Side-chain substitutions in a minibinder against a RidA family protein

The target, a RidA family protein from Alphaproteobacteria, presents a site with two opposite charges. A helical face rich in arginine lies beside a loop rich in glutamate and aspartate, with small and nonpolar side chains among them. A binder has to span both regions, and any charged group it covers gives up contact with water.

Target sequence: MPGVIKRFVNGDPSLKTFQAHAPWAEAVEVPPGATFLFLSGQVPPPLHEEADPDDPASYGSTEDQTRGALALIRRLLADKGYALGDIVKMTAYLCADPAKGGGLDLDGFGAAYRKFFSATGPLPARTRVEVRQLMSAAWLVEIEVIAAKVQQNEMGDEE

Starting binder, 65 residues: SEREERISEVYSLIAADLAEIGQIKRMLRHGGNLTDEERKELEDELEEVKEELREYEEEEDELLQ

The predicted pose of the binder on its target:
């Protein structure tokens, strides 16, 4: 009997209202026999073909960068037969946004993130952390994900 | 809808092409150990990806009309 990936959203009524709207899972449990995909961390694409790769303006706000990185992740997963709904763990590395007075733009991150992950869909377990700098000073976000799938036993059907 | 699904897919295809363009440009600017052959290959790839990107951008414009 194949297992299922189990995503934990707290069922406590007081926490359920809060957790029911949270765009992340408290935990994700992966059964034996699942296949894992470990995707390298993705940095945001430039906003335009002609953008200077070293110019912060080429990448936009934290919201723009998060949106681009997630769209890139979606494409890279699709190339390998995975969907965003297969993500079981996400780690987001964030830099202070100069447009926000040197603090993290968590609202910008959240606005972009919610376009890709709905509270009613499969949600990853998620960590967000501030780092002093990514490999380019222009990047405000880098996102790494782990996806997992339970293979469907198509060969086990009747003969 | 199928149109909404294609819009999302095209957006991701655009993001991937832009990412590749940015990566190639950074390699051409900061890759101090590139041979002439490697540089030529990257420049050729850059032009190919730019052309592909323009096709996806045209499709996106049509889908968003």
């Amino acid at each position: 009997m194949p297992g299922v990936i189990k995503r934990f959203v707290n069922g406590d009524p007081s926490l359920k209202t809060f957790q029911a709207h949270a765009p992340w899972a408290e935990a994700v449990e992966v059964p034996p026999g699942a296949t894992f995909l470990f995707l390298s961390g993705q940095v945001p694409p430039p906003l335009h073909e002609e953008a200077d790769p070293d110019d912060p303006a080429s990448y936009g706000s934290t919201e723009d960068q998060t949106r681009g990185a997630l769209a890139l992740i979606r494409r890279l997963l699709a190339d390998k037969g995975y969907a965003l709904g297969d993500i079981v763990k996400m780690t987001a590395y964030l830099c202070a946004d100069p447009a926000k007075g040197g603090g993290l733009d968590l609202d910008g991150f959240g606005a972009a993130y919610r376009k890709f992950f709905s509270a009613t869909g499969p949600l990853p377990a998620r960590t967000r952390v501030e780092v002093r700098q990514l490999m380019s000073a222009a990047w405000l976000v880098e996102i790494e994900v782990i996806a997992a799938k339970v293979q469907q036993n198509e060969m086990g059907d009747e003969e | 809808s199928e149109r909404e699904e294609r819009i999302s897919e095209v957006y991701s295809l655009i993001a991937a092409d832009l990412a590749e363009i940015g990566q190639i440009k950074r390699m051409l600017r900061h890759g101090g150990n590139l041979t002439d052959e490697e540089r030529k290959e990257l420049e050729d790839e850059l032009e190919e990806v730019k052309e592909e990107l323009r096709e996806y951008e045209e499709e996106e414009d049509e889908l968003l009309q």

At the start, the binder's first helix runs from target A71, L72, R74 and R75 to the target loop spanning P45 to D54. Its second helix touches that loop at E49. Every structure and outcome here is a prediction, with no experimental measurement behind it. Each design is made from, and compared with, the current lead, initially the starting binder. All substitutions are in the binder.

Design 1. E9D, L18V, K50R and R54H together give a large predicted loss in binding. In the lead, binder L18 rests on target H48, while binder K50 and R54 meet target E49, the latter through a salt bridge. Binder E9 only grazes target R75. The variant cannot be placed reliably. Shortening the leucine and replacing the bridging arginine may loosen the hold on the loop, but neither effect is isolated.

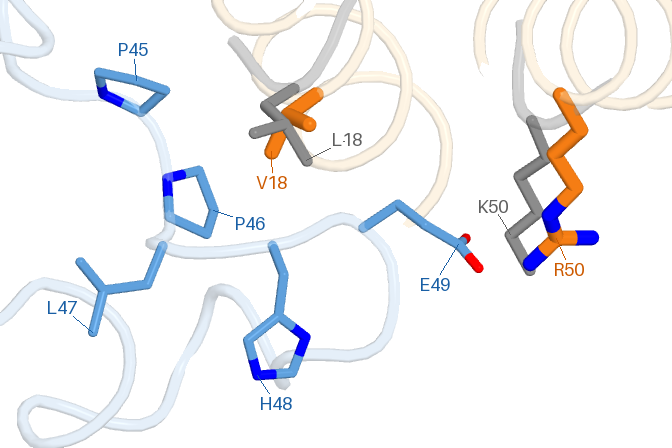
L18V and K50R beside target P45 to E49, with old side chains in gray, new ones in orange and target residues in blue. The close-ups each come from a single predicted structure, whose polar contacts are dashed; the text counts only contacts that most of the models share.

Design 2. With L18F, K50D and L53A, the binder is less likely to bind, by the model. It also sits differently. Binder F18 leaves target H48 for R74, R75 and A78. Binder positions 50 and 53 both leave target E49: D50 pairs with target R75, which A53 just brushes. The charge reversal plausibly favors the basic helix over the acidic loop, although all three changes may contribute.

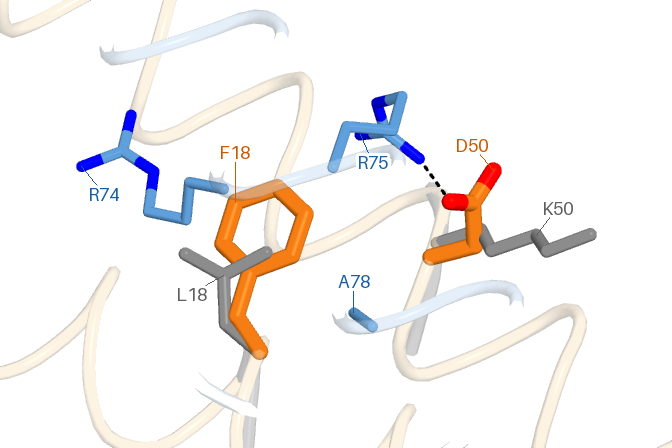
L18F and K50D near target R74, R75 and A78, with the old binder superimposed on the new pose.

Design 3. E9A, A16R, R26P and H30R produce a predicted loss. Binder R16 gains a salt bridge to target D79 but brings its positive charge close to target R75. Binder P26 keeps target P53 while losing W139 and a hydrogen bond to Y59, and proline tends to disrupt helices. Binder R30 pairs with target D54, and A9 has no stable contact. The new salt bridges apparently fail to offset the costs, which include lost contacts at binder A19, K25 and R29.

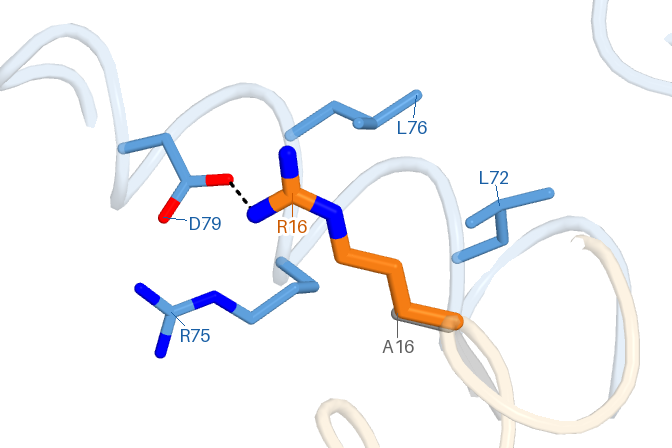
A16R among target L72, R75, L76 and D79.

Design 4. S8D alone yields a predicted gain and becomes the current lead. The backbone hydrogen bond from binder position 8 to target R74 persists, and the aspartate now also packs against that arginine. The added contact may account for the gain. A nearby negative charge could help too, though no salt bridge is seen.

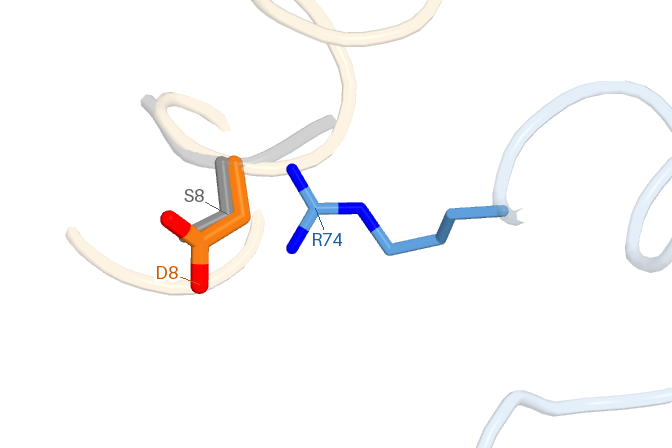
S8D next to target R74.

Design 5. Y11E, K25L, K50R and L53N make binding more likely, by the model, and all are carried forward. Binder E11 gives up the tyrosine's contact with target R67, keeps A71 and forms a salt bridge with R74. Binder L25 trades backbone hydrogen bonds to target E49 and A51 for nonpolar contact with A51 and P53. Binder R50 adds a hydrogen bond to the backbone of target E49, from which N53 largely withdraws. Elsewhere, binder A15 gains target L72, binder I21 and R54 pack against target E49, and binder A19 loses target P45. Better matching at both ends of the site is a reasonable explanation, but the credit belongs to the set.

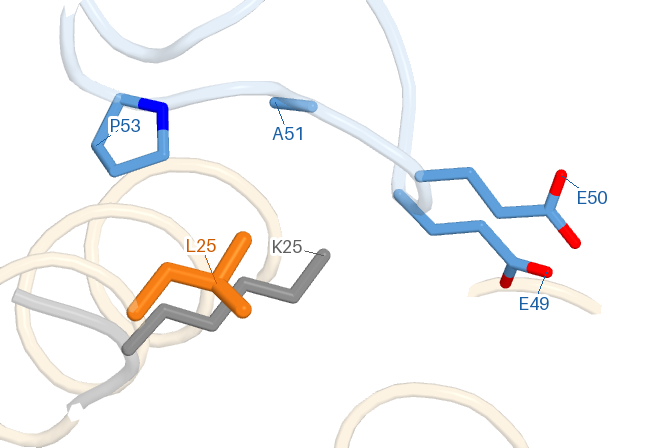
K25L beside target E49, E50, A51 and P53.

Design 6. A large predicted loss follows D8N, E11I and L13G. Binder N8 retains the aspartate's contacts with target R74, but I11 loses the salt bridge and hardly reaches target A71. Binder G13 nearly abandons target R75. The combination removes two negative charges near the arginines and puts a flexible glycine in the helix, and either could matter. A new contact between binder L18 and target E49 does not compensate.

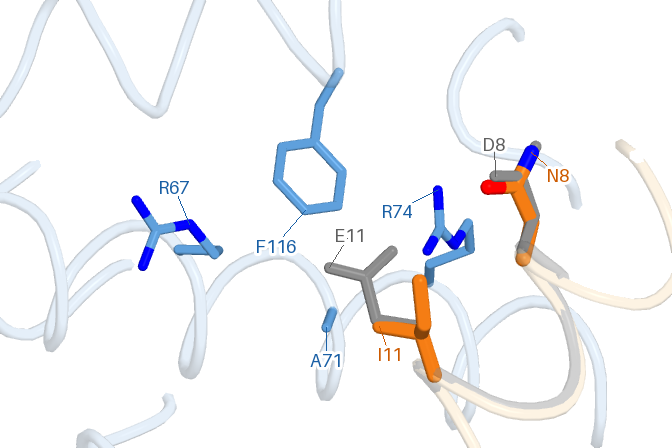
E11I and D8N near target R67, A71, R74 and F116.

Design 7. A16Q, L18I, R26W and R54F leave the binder far less likely to bind, by the model. No dependable pose emerges. The lead uses these four positions to contact, respectively, target R75, H48, the P53 and W139 pair, and E49. Phenylalanine cannot reproduce the salt bridge of binder R54, and the larger groups at 16 and 26 may crowd the surface, but the cause remains unresolved.

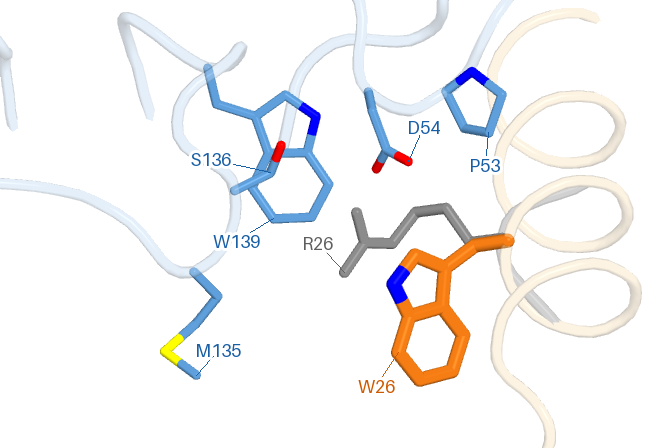
R26W, overlaid on the earlier pose, near target P53, D54, M135, S136 and W139.

Design 8. The single substitution H30L brings a large predicted loss. Binder H30 hydrogen bonds to target D54 in the lead, and leucine offers that carboxylate no polar partner. The variant has no reliable placement, which suggests that this histidine helps anchor one end of the interface.

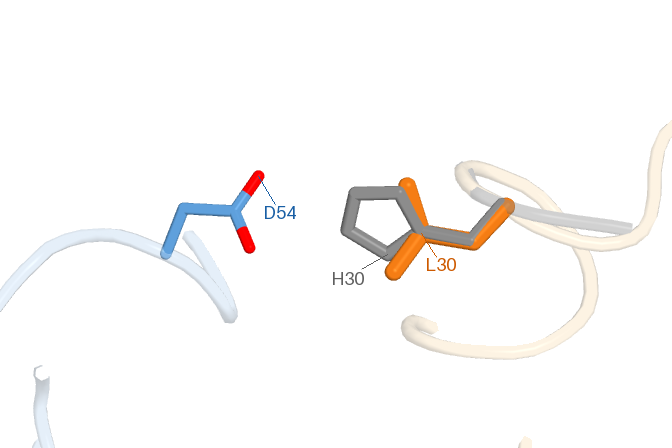
H30L beside target D54, with the variant set on the earlier pose.

Design 9. For E9I, L18I and Q23N, the predicted loss is large, and the model settles on no trustworthy pose. Binder E9 and Q23 only skim target R75 and V43 in the lead, whereas binder L18 lies against target H48. Isoleucine branches closer to the backbone than leucine and may fit there poorly, although the other substitutions cannot be cleared.

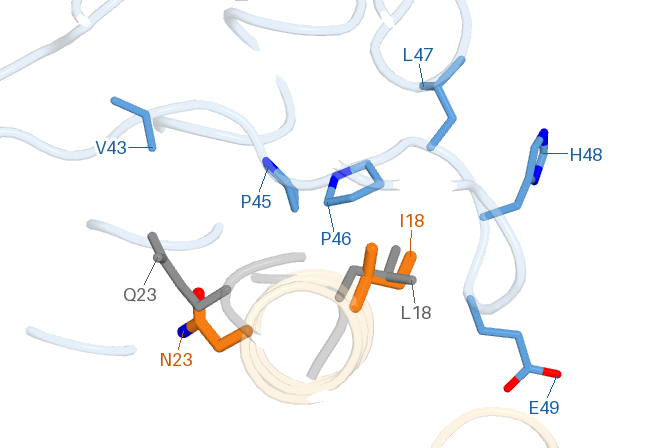
L18I and Q23N near target V43 and P45 to E49.

Design 10. D8W leaves predicted binding essentially unchanged, and the lead keeps D8. The tryptophan preserves both contacts with target R74 and reaches target F116. However, binder E11 loses its salt bridge and its contact with target A71, and binder S12 loses its hydrogen bond to the A71 backbone. Gains and losses seem to cancel, so position 8 does not strictly need a charge.

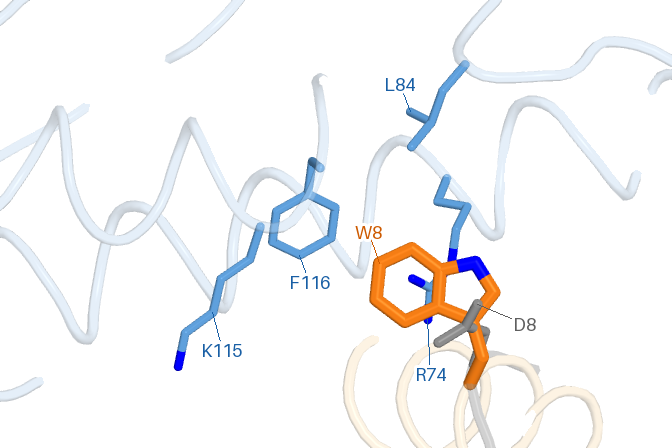
D8W among target R74, L84, K115 and F116.

Design 11. Binding becomes much less likely, by the model, with E11Q, L13W and R50L. The variant's position is uncertain. Glutamine cannot supply binder E11's charge to target R74, tryptophan adds bulk where binder L13 meets target R75, and leucine cannot make binder R50's hydrogen bond to the target E49 backbone. Any of these could contribute.

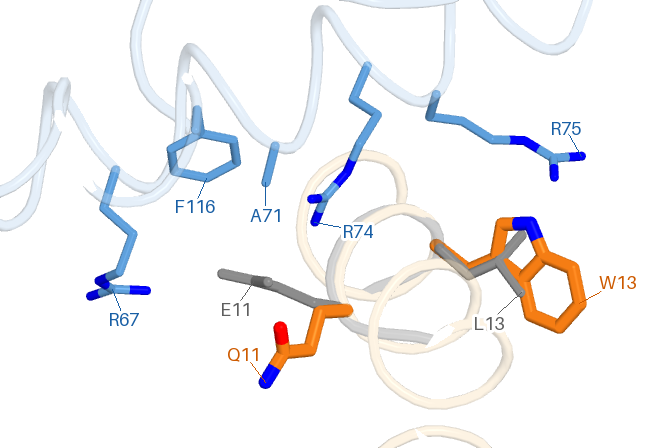
E11Q and L13W, placed on the earlier pose, near target R67, A71, R74, R75 and F116.

Design 12. A15S causes a large predicted loss. Binder A15 fits against target A71 and L72 in the lead, and the serine variant yields no credible pose. Although the change adds only a hydroxyl, a polar group is probably costly in this nonpolar spot. Serine also supports a helix less well than alanine.

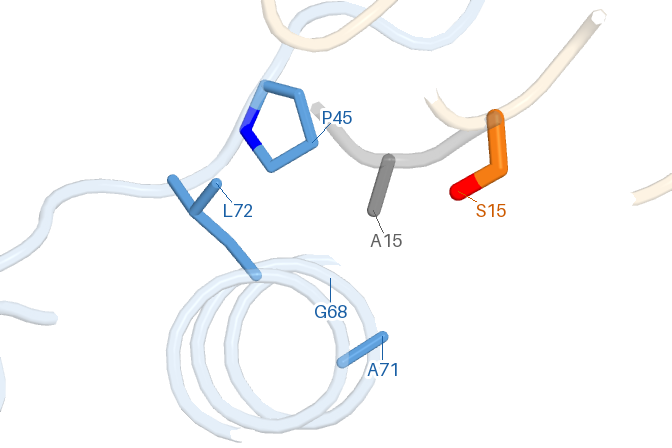
A15S facing target P45, G68, A71 and L72.

Design 13. The A19Q variant is less likely to bind, by the model. Glutamine keeps the alanine's contact with target L72, reaches P45 and hydrogen bonds to the V43 backbone. Binder R26 also regains its hydrogen bond to target Y59. These added contacts do not explain the loss, though burying a polar amide may cost more than they return.

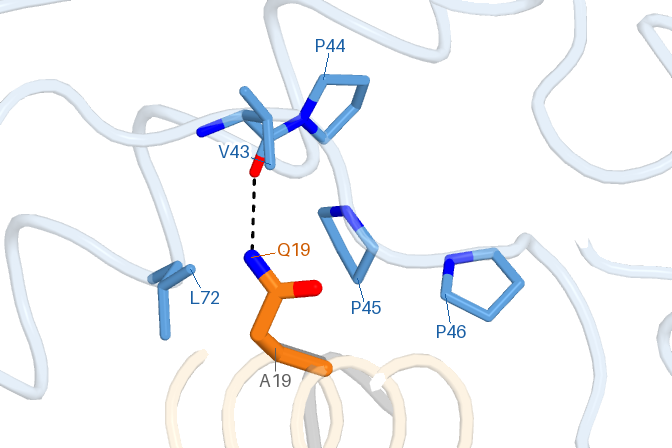
A19Q near target V43, P44, P45, P46 and L72.

Design 14. On its own, L18F results in a large predicted loss. The contact between binder L18 and target H48 gives way to a complex the model cannot define. Valine, isoleucine and phenylalanine at this position have all appeared in losing designs, which points to a need for leucine's shape, though only phenylalanine is tested alone.

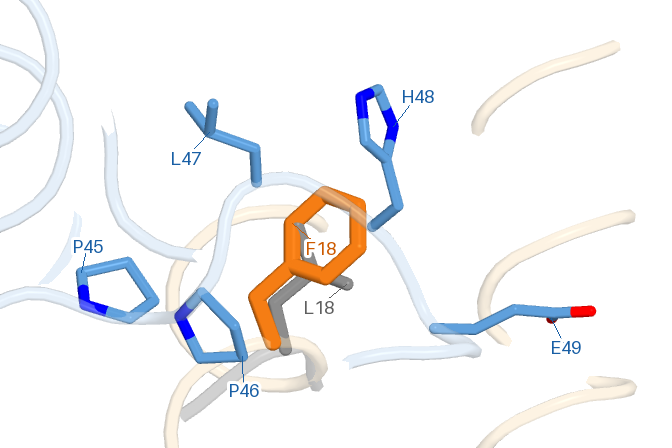
L18F beside target P45 to E49, with the variant superimposed on the earlier pose.

Design 15. R54N registers a predicted loss. Binder R54 both packs against target E49 and forms a salt bridge with it, whereas the short, neutral asparagine scarcely reaches it. Binder L18 picks up contact with that glutamate, but this apparently cannot replace the charge pair.

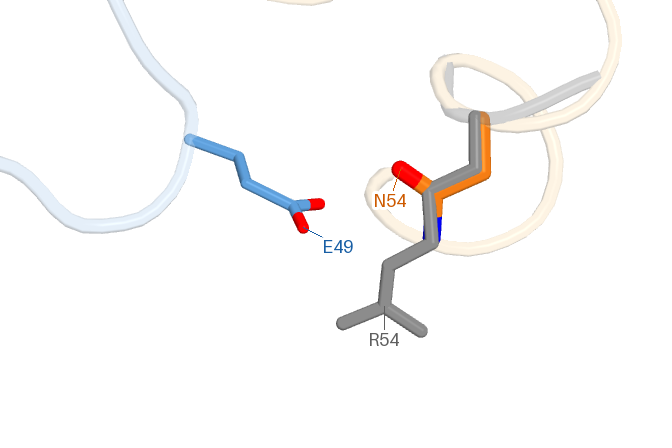
R54N and target E49.

Design 16. H30R makes binding far less likely, by the model. Although its charge suits target D54, the arginine finds no lasting contact, and the histidine's hydrogen bond is gone. Binder E11 and A16 also lose their packing on target A71 and R75. The same substitution does reach D54 in design 3, so its behavior depends on context. Taken with H30L, the result suggests that histidine's size and hydrogen-bond geometry matter more than charge.

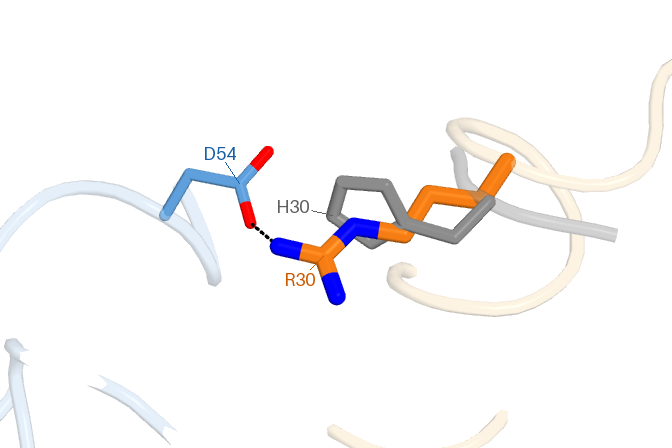
H30R and target D54.

Design 17. Combining S12D, A16D, A19M and R54Y leads to a large predicted loss, with no reliable pose. In the lead, binder S12 hydrogen bonds to target R74 and the A71 backbone, binder A16 and A19 fit against target R75 and L72, and binder R54 bridges to target E49. Larger side chains may crowd the close contacts while the salt bridge disappears. Adding acids near the target's arginines is evidently not enough.

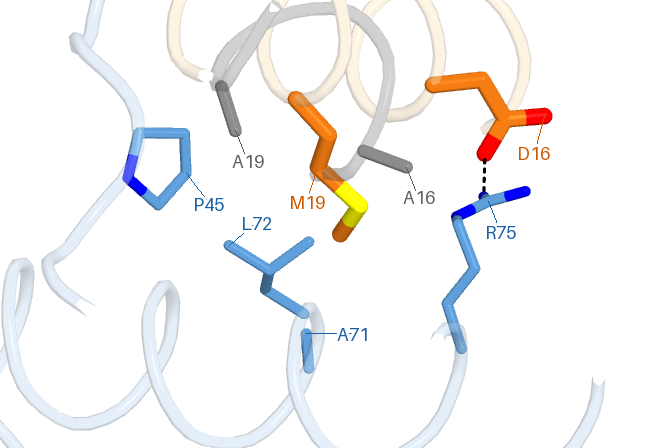
A19M and A16D near target P45, A71, L72 and R75.

Design 18. Q23F, R29K and E57Q deliver a predicted gain, and this design becomes the current lead. Binder K29 keeps the arginine's salt bridges to target D52 and D54 and its contact with P53, and adds packing against D54. Binder F23 loses a marginal contact with target V43, and position 57 has no stable partner before or after. Lysine may fit the loop better, and removing an acid may ease repulsion, but the contacts explain the gain only weakly.

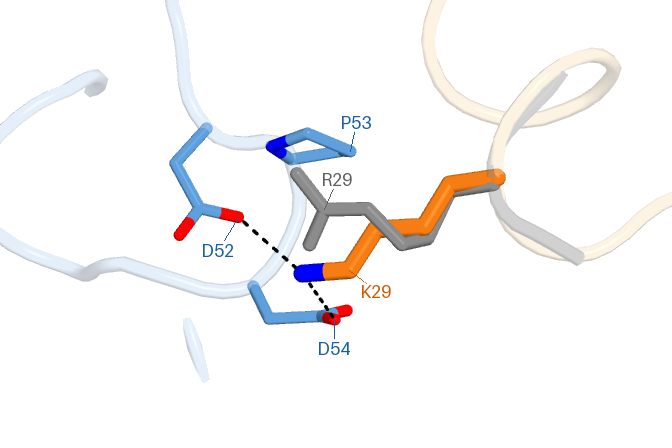
R29K beside target D52, P53 and D54.

Design 19. E4Q, E58A and E60Y make no appreciable difference to predicted binding and are not retained. None of these binder positions holds a steady contact with the target before or after substitution, which is consistent with their tolerance of change.

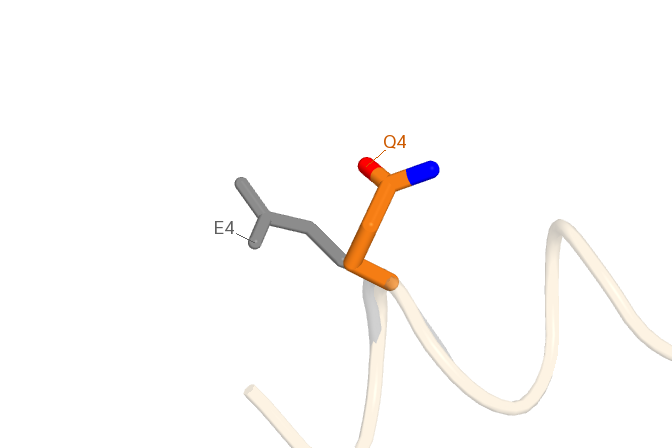
E4Q, with no target residue near enough to be drawn.

Design 18 is the best overall. It carries S8D, Y11E, Q23F, K25L, R29K, K50R, L53N and E57Q, has a confidently modelled interface, and shows a large predicted gain over the start.

Final binder: SEREERIDEVESLIAADLAEIGFILRMLKHGGNLTDEERKELEDELEEVREENREYQEEEDELLQ

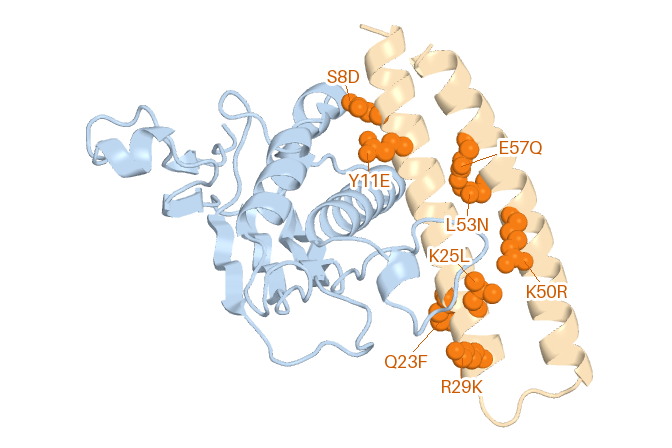
The final complex, with the target in pale blue, the binder in pale orange and side chains that differ from the start as orange spheres.

The predictions favor a binder with three chemical zones. At the basic helix, they favor binder D8 and E11 against target R74, with S12 supplying hydrogen bonds and L13 covering target R75. In the middle, they favor small nonpolar side chains, with binder A15, A16 and A19 against target A71, L72 and R75, and leucine at binder position 18 against target L47 and H48. At the acidic loop, they favor binder K29 and H30 for target D52 and D54, and binder R50 and R54 for target E49 and E50. Binder I21, L25 and R26 add packing along the loop and target W139.

Single substitutions support position 8, A15, L18, A19, H30 and R54 most directly, while the other preferences rest on combinations and modelled contacts. The predictions disfavor polar groups at binder positions 15 and 19, an aromatic ring at 18, leucine or arginine at 30, and loss of the long basic side chain at 54. Proline or glycine in the first helix appears only in losing combinations. Extra contacts alone do not ensure a predicted gain, because each side chain must also suit the space and polarity around it.